Designing a minibinder for a bacterial thioredoxin family protein

An arginine projects from a strand of the target, a bacterial thioredoxin family protein, placing a positive charge beside a largely hydrophobic surface. A 66-residue minibinder meets this site with a strand of its own, two helices and connecting loops. Every structure and outcome here is a computed prediction, untested by experiment.

Target sequence: MDAVSYPDRAVAELIANWLVPLRLTFGNPLHREMLRGLGALWTPTLWVLDRNGREFRRETGYLEPSDLHSVLSEGVALALVSSGRAPDAEQVLDRAIGHYDAVHGARNGSWAASLRYWRGAVGYLRSGDHVALDAWWDQVRLIDGNGPWARRCV

Starting binder: MTSKELLREYIDFAIEKDKKSGKPPLVRTDDGEVYYPGKNGDVLMTDEELDELFEEYVEERERRRR

Modelled complex:
Amino acid sequence: MDAVSYPDRAVAELIANWLVPLRLTFGNPLHREMLRGLGALWTPTLWVLDRNGREFRRETGYLEPSDLHSVLSEGVALALVSSGRAPDAEQVLDRAIGHYDAVHGARNGSWAASLRYWRGAVGYLRSGDHVALDAWWDQVRLIDGNGPWARRCV
Amino acid sequence: MTSKELLREYIDFAIEKDKKSGKPPLVRTDDGEVYYPGKNGDVLMTDEELDELFEEYVEERERRRR
């Protein structure tokens, strides 16, 4: 038996509170049809969608627990914004940043910039507060001013 | 029915069954391997429970198509 567990309590809580899990396998013909529609080429792959099947986040390959938590949090936040729930999206991203920083140290690790980019963007969509947006995006630039997330801060 | 329409129908079934209105779906795939949900005492569906959810959807879909 091949067994893998969800990585930690933070991931489990995120899924329990914010997501409806669905499992698709290439061994099932009906699943393969849905996977083809999603453009699936590899396993494992994760998607965070909305109820209409619109994709907000995709990640292929094994993810360490803190990376998984960040990926799912970004997907949840984007789906929440698209459904008019920006305050909930901010809450999800604030918790994701806190968790990721607790694991990696402030502004460290591969997801540090993207989490802050989205946190700034989501907050701005809700409030129009340019000062708050700039503060978040300044942190993105401090992490990697020549990186892909800093280039998105326009 | 397109691949995307099939997925949307299954998503709707899962949301209605799970009574988690307003929560986005998380879809994952395993190619011959099974990922267990966390075992931290949280309320998570096992791979077996997720597979059973799909079988329930298939049964409901067949009933409606007849």

That arginine, target R23, forms salt bridges with binder D30, D47 and D51. The binder's strand, residues 25 to 30, pairs with target strands on both sides, while its first helix rests against target M34 and L38. Each mutant is built on and compared with the reference, meaning the best design so far. All substitutions are in the binder.

What happens with L7A and D51E together? Predicted binding is reduced, and the mutant cannot be placed reliably on the target. In the reference, L7 in the first helix touches target M34 and L38, and D51 in the second pairs with target R23. Alanine offers less hydrophobic surface and glutamate moves the charge outward, so either could be responsible.

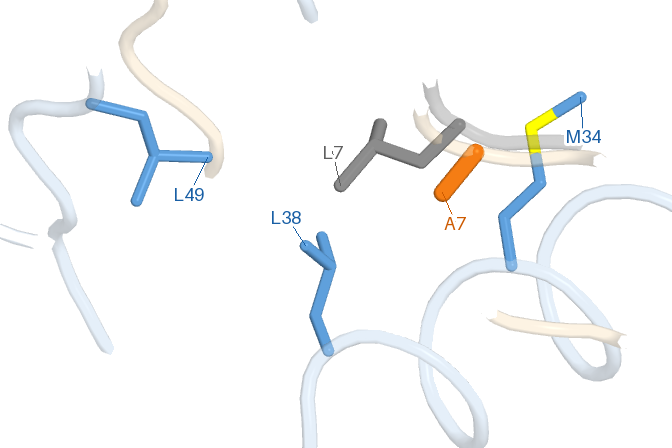
L7A near target M34, L38 and L49, with the old side chain gray, the new one orange and target residues blue. The close-ups each come from a single predicted structure, whose polar contacts are dashed; a bond that most other predictions lack is treated as absent in the text.

What about K23I, in the loop before the strand, with P25A at the strand's start? The modelled interface improves, and this mutant becomes the reference. A25 keeps the backbone hydrogen bond to target L49, which binder I11 now also touches. I23 gives up lysine's hydrogen bonds to target A16 and N17 and only grazes the surface. Alanine may suit a strand better than proline, though the two effects cannot be separated.

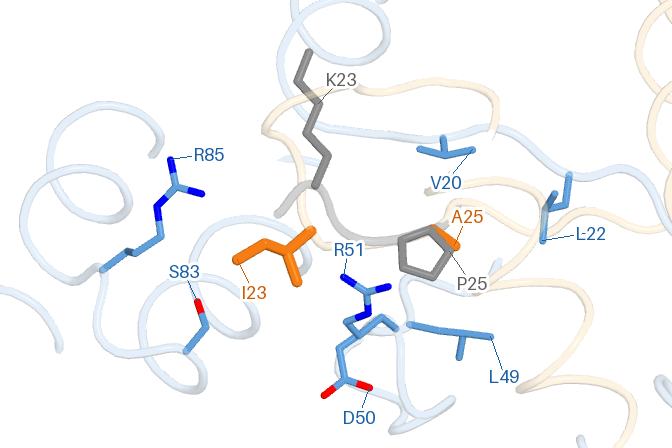
P25A and K23I with target V20, L49, D50, R51 and R85.

How do L7V and the strand substitution T29I fare? Predicted affinity is lower. V7 still touches target M34 and L38. I29 adds contacts with target F26 and L35 but loses threonine's side-chain hydrogen bond to the target T45 backbone. The larger residue may crowd this spot, although it is not tested alone.

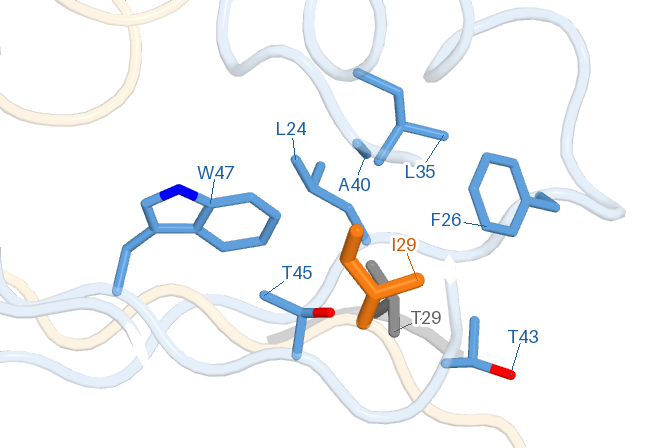
T29I among target F26, L35, T45 and W47.

Does L7M alone make a difference? Predicted binding is essentially unchanged, so the reference stays. Methionine keeps the contact with target M34 and trades target L38 for L49, suggesting that this greasy patch accepts more than one hydrophobic shape.

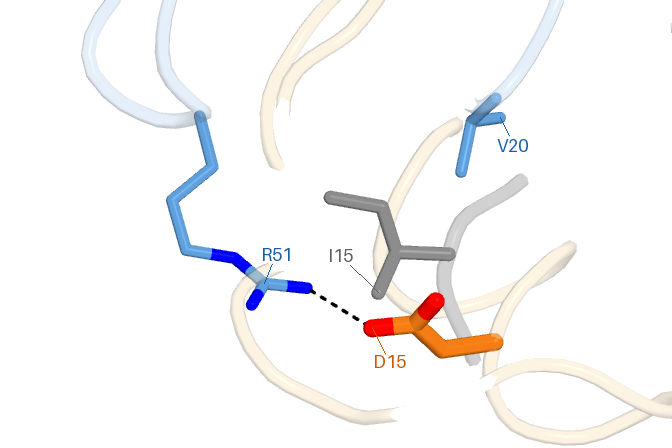
L7M beside target M34, L38 and L49.

What do L26I and V27A do in the middle of the strand? The modelled interface is about as good as before, and neither is kept. Both preserve their backbone pairing, and I26 still lies against target L19, L46 and L72. A27 loses side-chain contact with target L22, W47 and L49, perhaps offset by new contacts from binder Y35 to target P44 and G61.

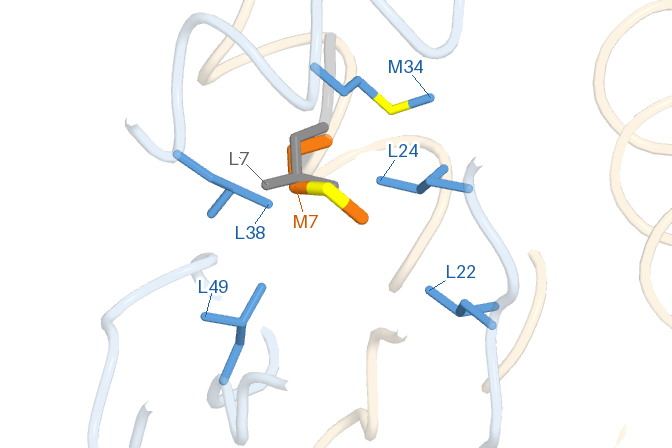
L26I and V27A with target L22, L24, L46, W47 and L72.

And the loop substitutions D31Y and Y36A? Predicted affinity stays level, leaving the reference in place. Neither original residue has a steady partner on the target, and the new tyrosine merely brushes target P44.

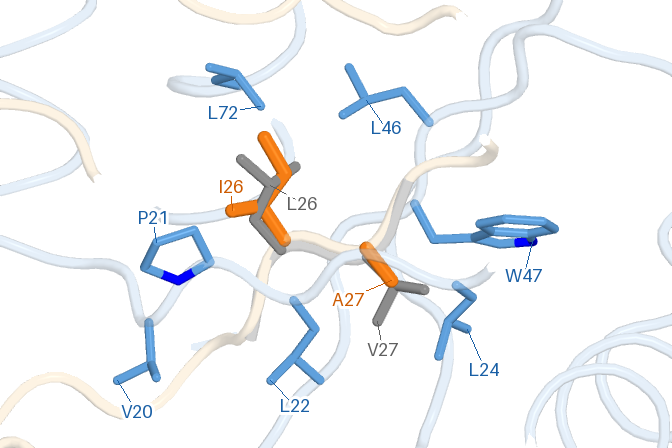
D31Y near target T43, P44 and Y62.

What follows from D51Q? It is predicted to destabilize the complex. The salt bridge to target R23 disappears, and neutral glutamine finds no lasting contact in its place. Nearby, binder F54 loses target M34 and picks up target N28. As a lone substitution, this is good evidence that the aspartate matters, probably through its charge.

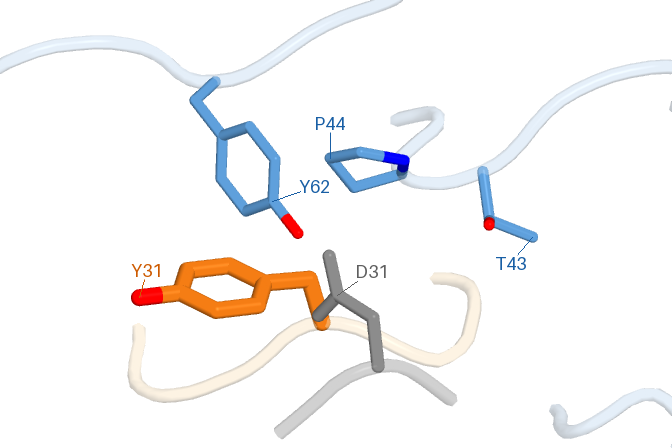
D51Q beside target R23.

How does the strand respond to T29A? Predicted binding is improved, making this the new reference. Alanine retains the backbone pairing with target T45 and the contact with target W47, while binder R28 gains contact with target L46. Threonine's extra hydrogen bond is apparently dispensable. Taken with the T29I mutant, this suggests that a small side chain lets the strand settle more comfortably.

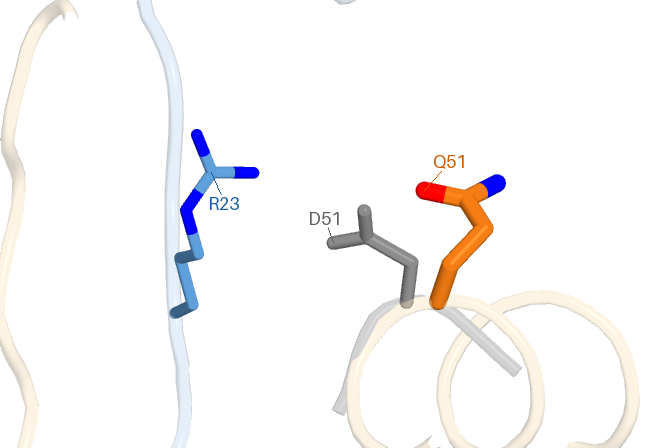
T29A among target L24, F26, T45 and W47.

What comes of G22Q and P37F, both in loops? The modelled interface deteriorates. Glycine lies lightly against target R51, L80, S83 and R85, whereas glutamine skims only R85. Phenylalanine exchanges proline's contacts with target D8 and A12 for target I15. Glycine and proline both shape loops in unusual ways, so replacing either might disturb the backbone.

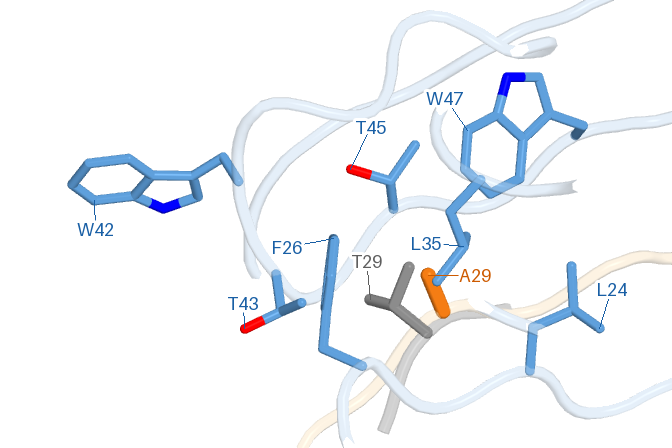
P37F near target P7, I15 and P21, with the old binder laid onto the new pose.

What if L7V is paired with the loop substitution S21T? Predicted binding is about the same, and the reference stands. V7 holds on to target M34 and L38 but no longer reaches L49, while binder position 21 remains peripheral. Valine's apparent acceptability here points toward T29I as the likelier problem in the earlier pairing.

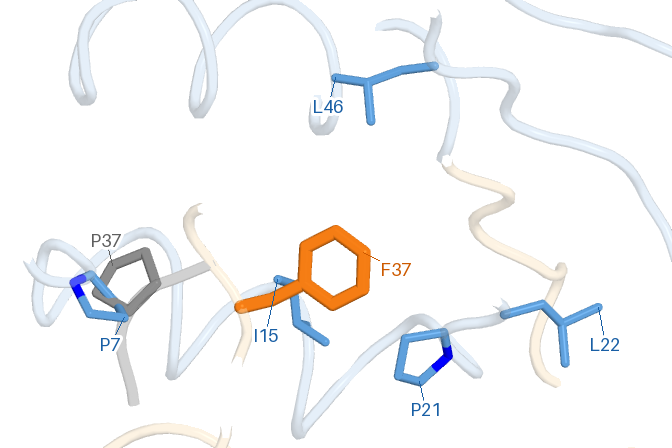
L7V with target M34, L38 and L49.

How about E16Y and D51Y, one in each helix? Predicted affinity is much lower. The salt bridges from E16 to target R51 and from D51 to target R23 both vanish. Y16 has no steady partner, Y51 lies against target L30 instead, and binder L50 loses target P21 and R23. This agrees with D51Q, though the damage cannot be assigned to one position.

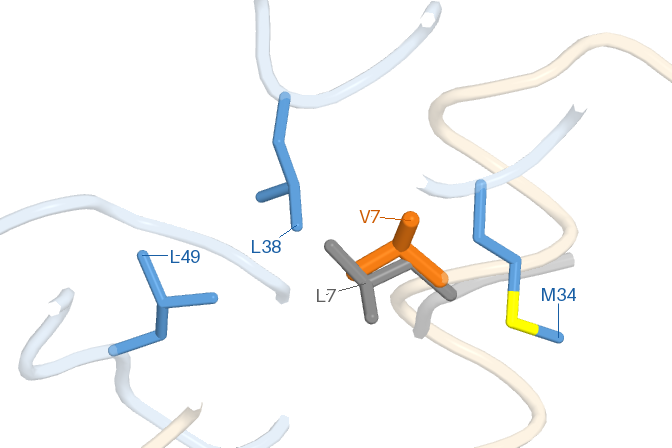

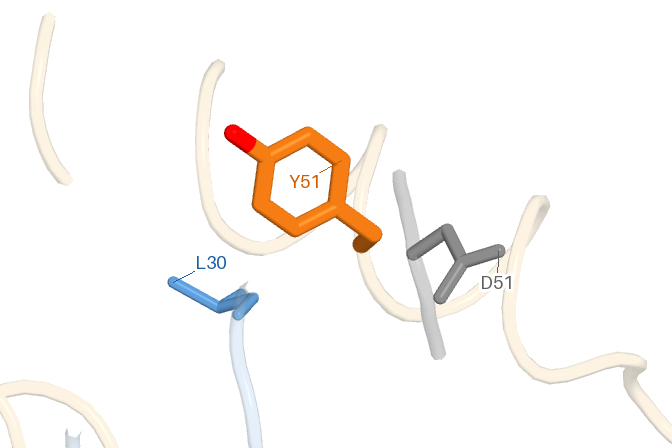

D51Y beside target L30, with the old binder laid onto the new pose.

What does E16W do alongside the loop substitution E33Y? The pair is predicted to destabilize the complex greatly. Tryptophan forfeits the salt bridge to target R51 and makes no stable contact. Y33 forms a backbone hydrogen bond to target R23, but binder R28 and D47 stop packing against that arginine. Either bulky aromatic could be unsettling the interface.

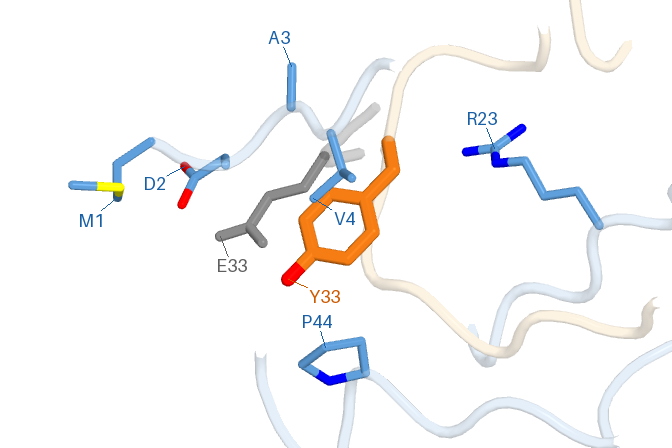
E33Y near target M1, D2, A3, R23 and P44.

What is the effect of V27D with E59R? The modelled interface deteriorates sharply, and no trustworthy bound arrangement emerges. V27 normally nestles against target L24, W47 and L49, whereas E59 in the second helix has no regular target contact. Burying a charge among those hydrophobic residues is the more plausible cause.

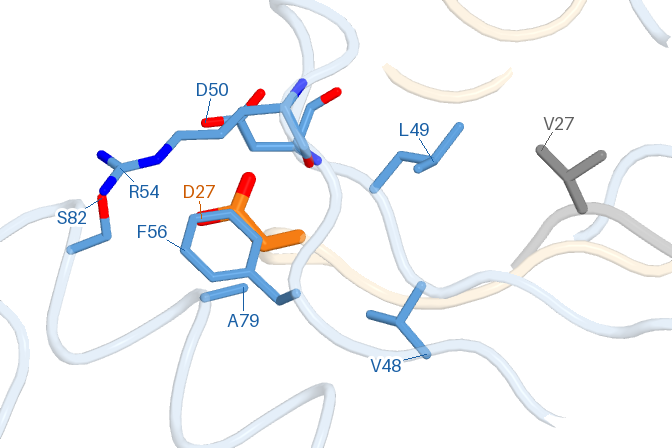
V27D near target V48, L49 and D50, with the mutant laid onto the earlier design's pose.

Where do D18L, in the first helix, and I23K lead? Predicted affinity is much higher, and the mutant takes over as the reference. The restored lysine hydrogen-bonds to the backbone of target N17 and rests against target W18, while L18 only grazes target V20 and P21. Binder K20 gains a hydrogen bond to the target I15 backbone. The gain comes despite losing the salt bridges from binder E16 and D47. Better loop anchoring may explain it, but neither substitution can take sole credit.

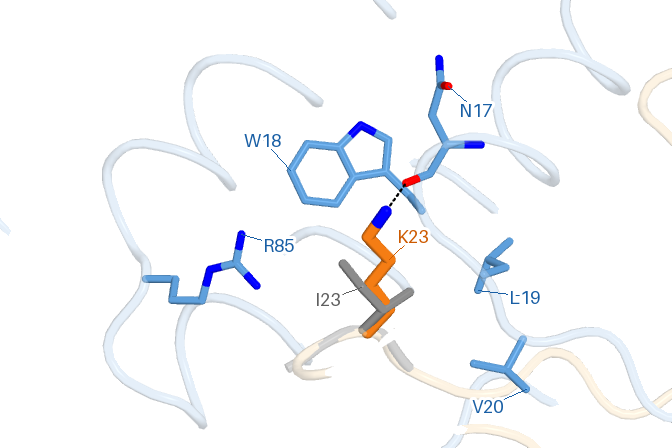
I23K with target N17, W18, L19 and V20.

Does I15E shift the balance? Predicted binding is effectively unchanged, so it is not carried forward. Glutamate keeps the contact with target V20 and forms a salt bridge with target R51, perhaps just repaying the cost of shedding water. Negative charge at this position is therefore unlikely to explain the I15D mutant by itself.

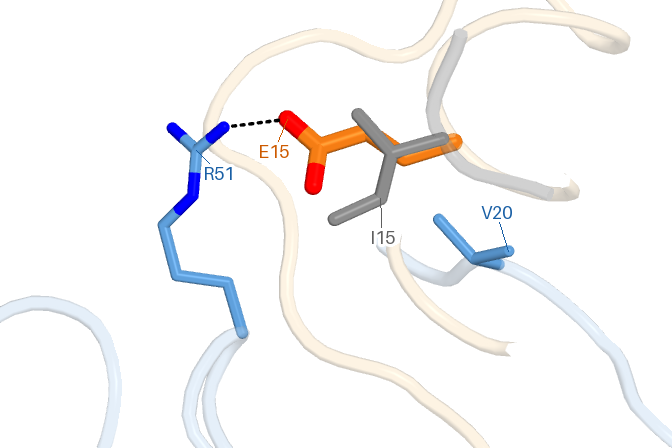
I15E beside target V20 and R51.

What does D47S do in the second helix? The modelled interface deteriorates. Aspartate lies against target R23, even without a salt bridge in this reference, and serine hardly reaches it. Binder R28 also loses contact with the arginine, and new backbone hydrogen bonds from binder D30 and D31 apparently fail to compensate.

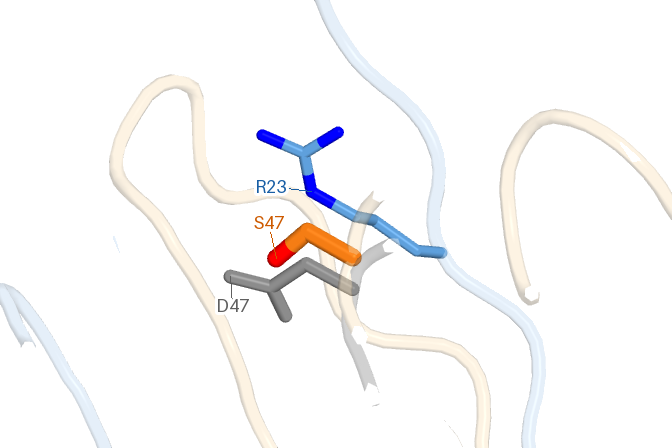
D47S beside target R23.

The best design overall carries D18L, P25A and T29A, with lysine back at position 23. Its modelled interface is confidently placed, and its predicted binding is greatly improved over the start.

Final binder: MTSKELLREYIDFAIEKLKKSGKPALVRADDGEVYYPGKNGDVLMTDEELDELFEEYVEERERRRR

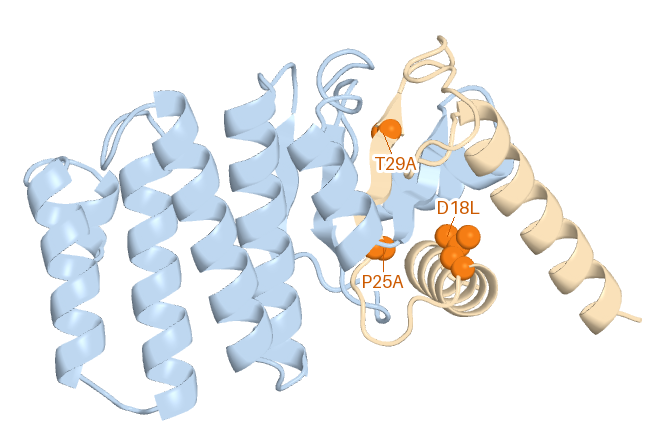
The whole final complex, with the target pale blue, the binder pale orange and side chains that differ from the start as orange spheres.

The predictions favor a binder strand paired with the target backbone on both sides, with alanine at position 25, hydrophobic residues at 26 and 27, and a small side chain at 29. Around target R23, they favor keeping binder D47 and D51, accompanied by D30. Binder position 7 suits leucine, methionine or valine against target M34, and the best model combines L18 with lysines at 20 and 23 that reach the target backbone. They argue against removing the acid at 51 or shortening 47 to serine and, less certainly because those substitutions come in pairs, against charge at 27, bulk at 29, aromatics at 16, and replacing the loop residues G22 and P37.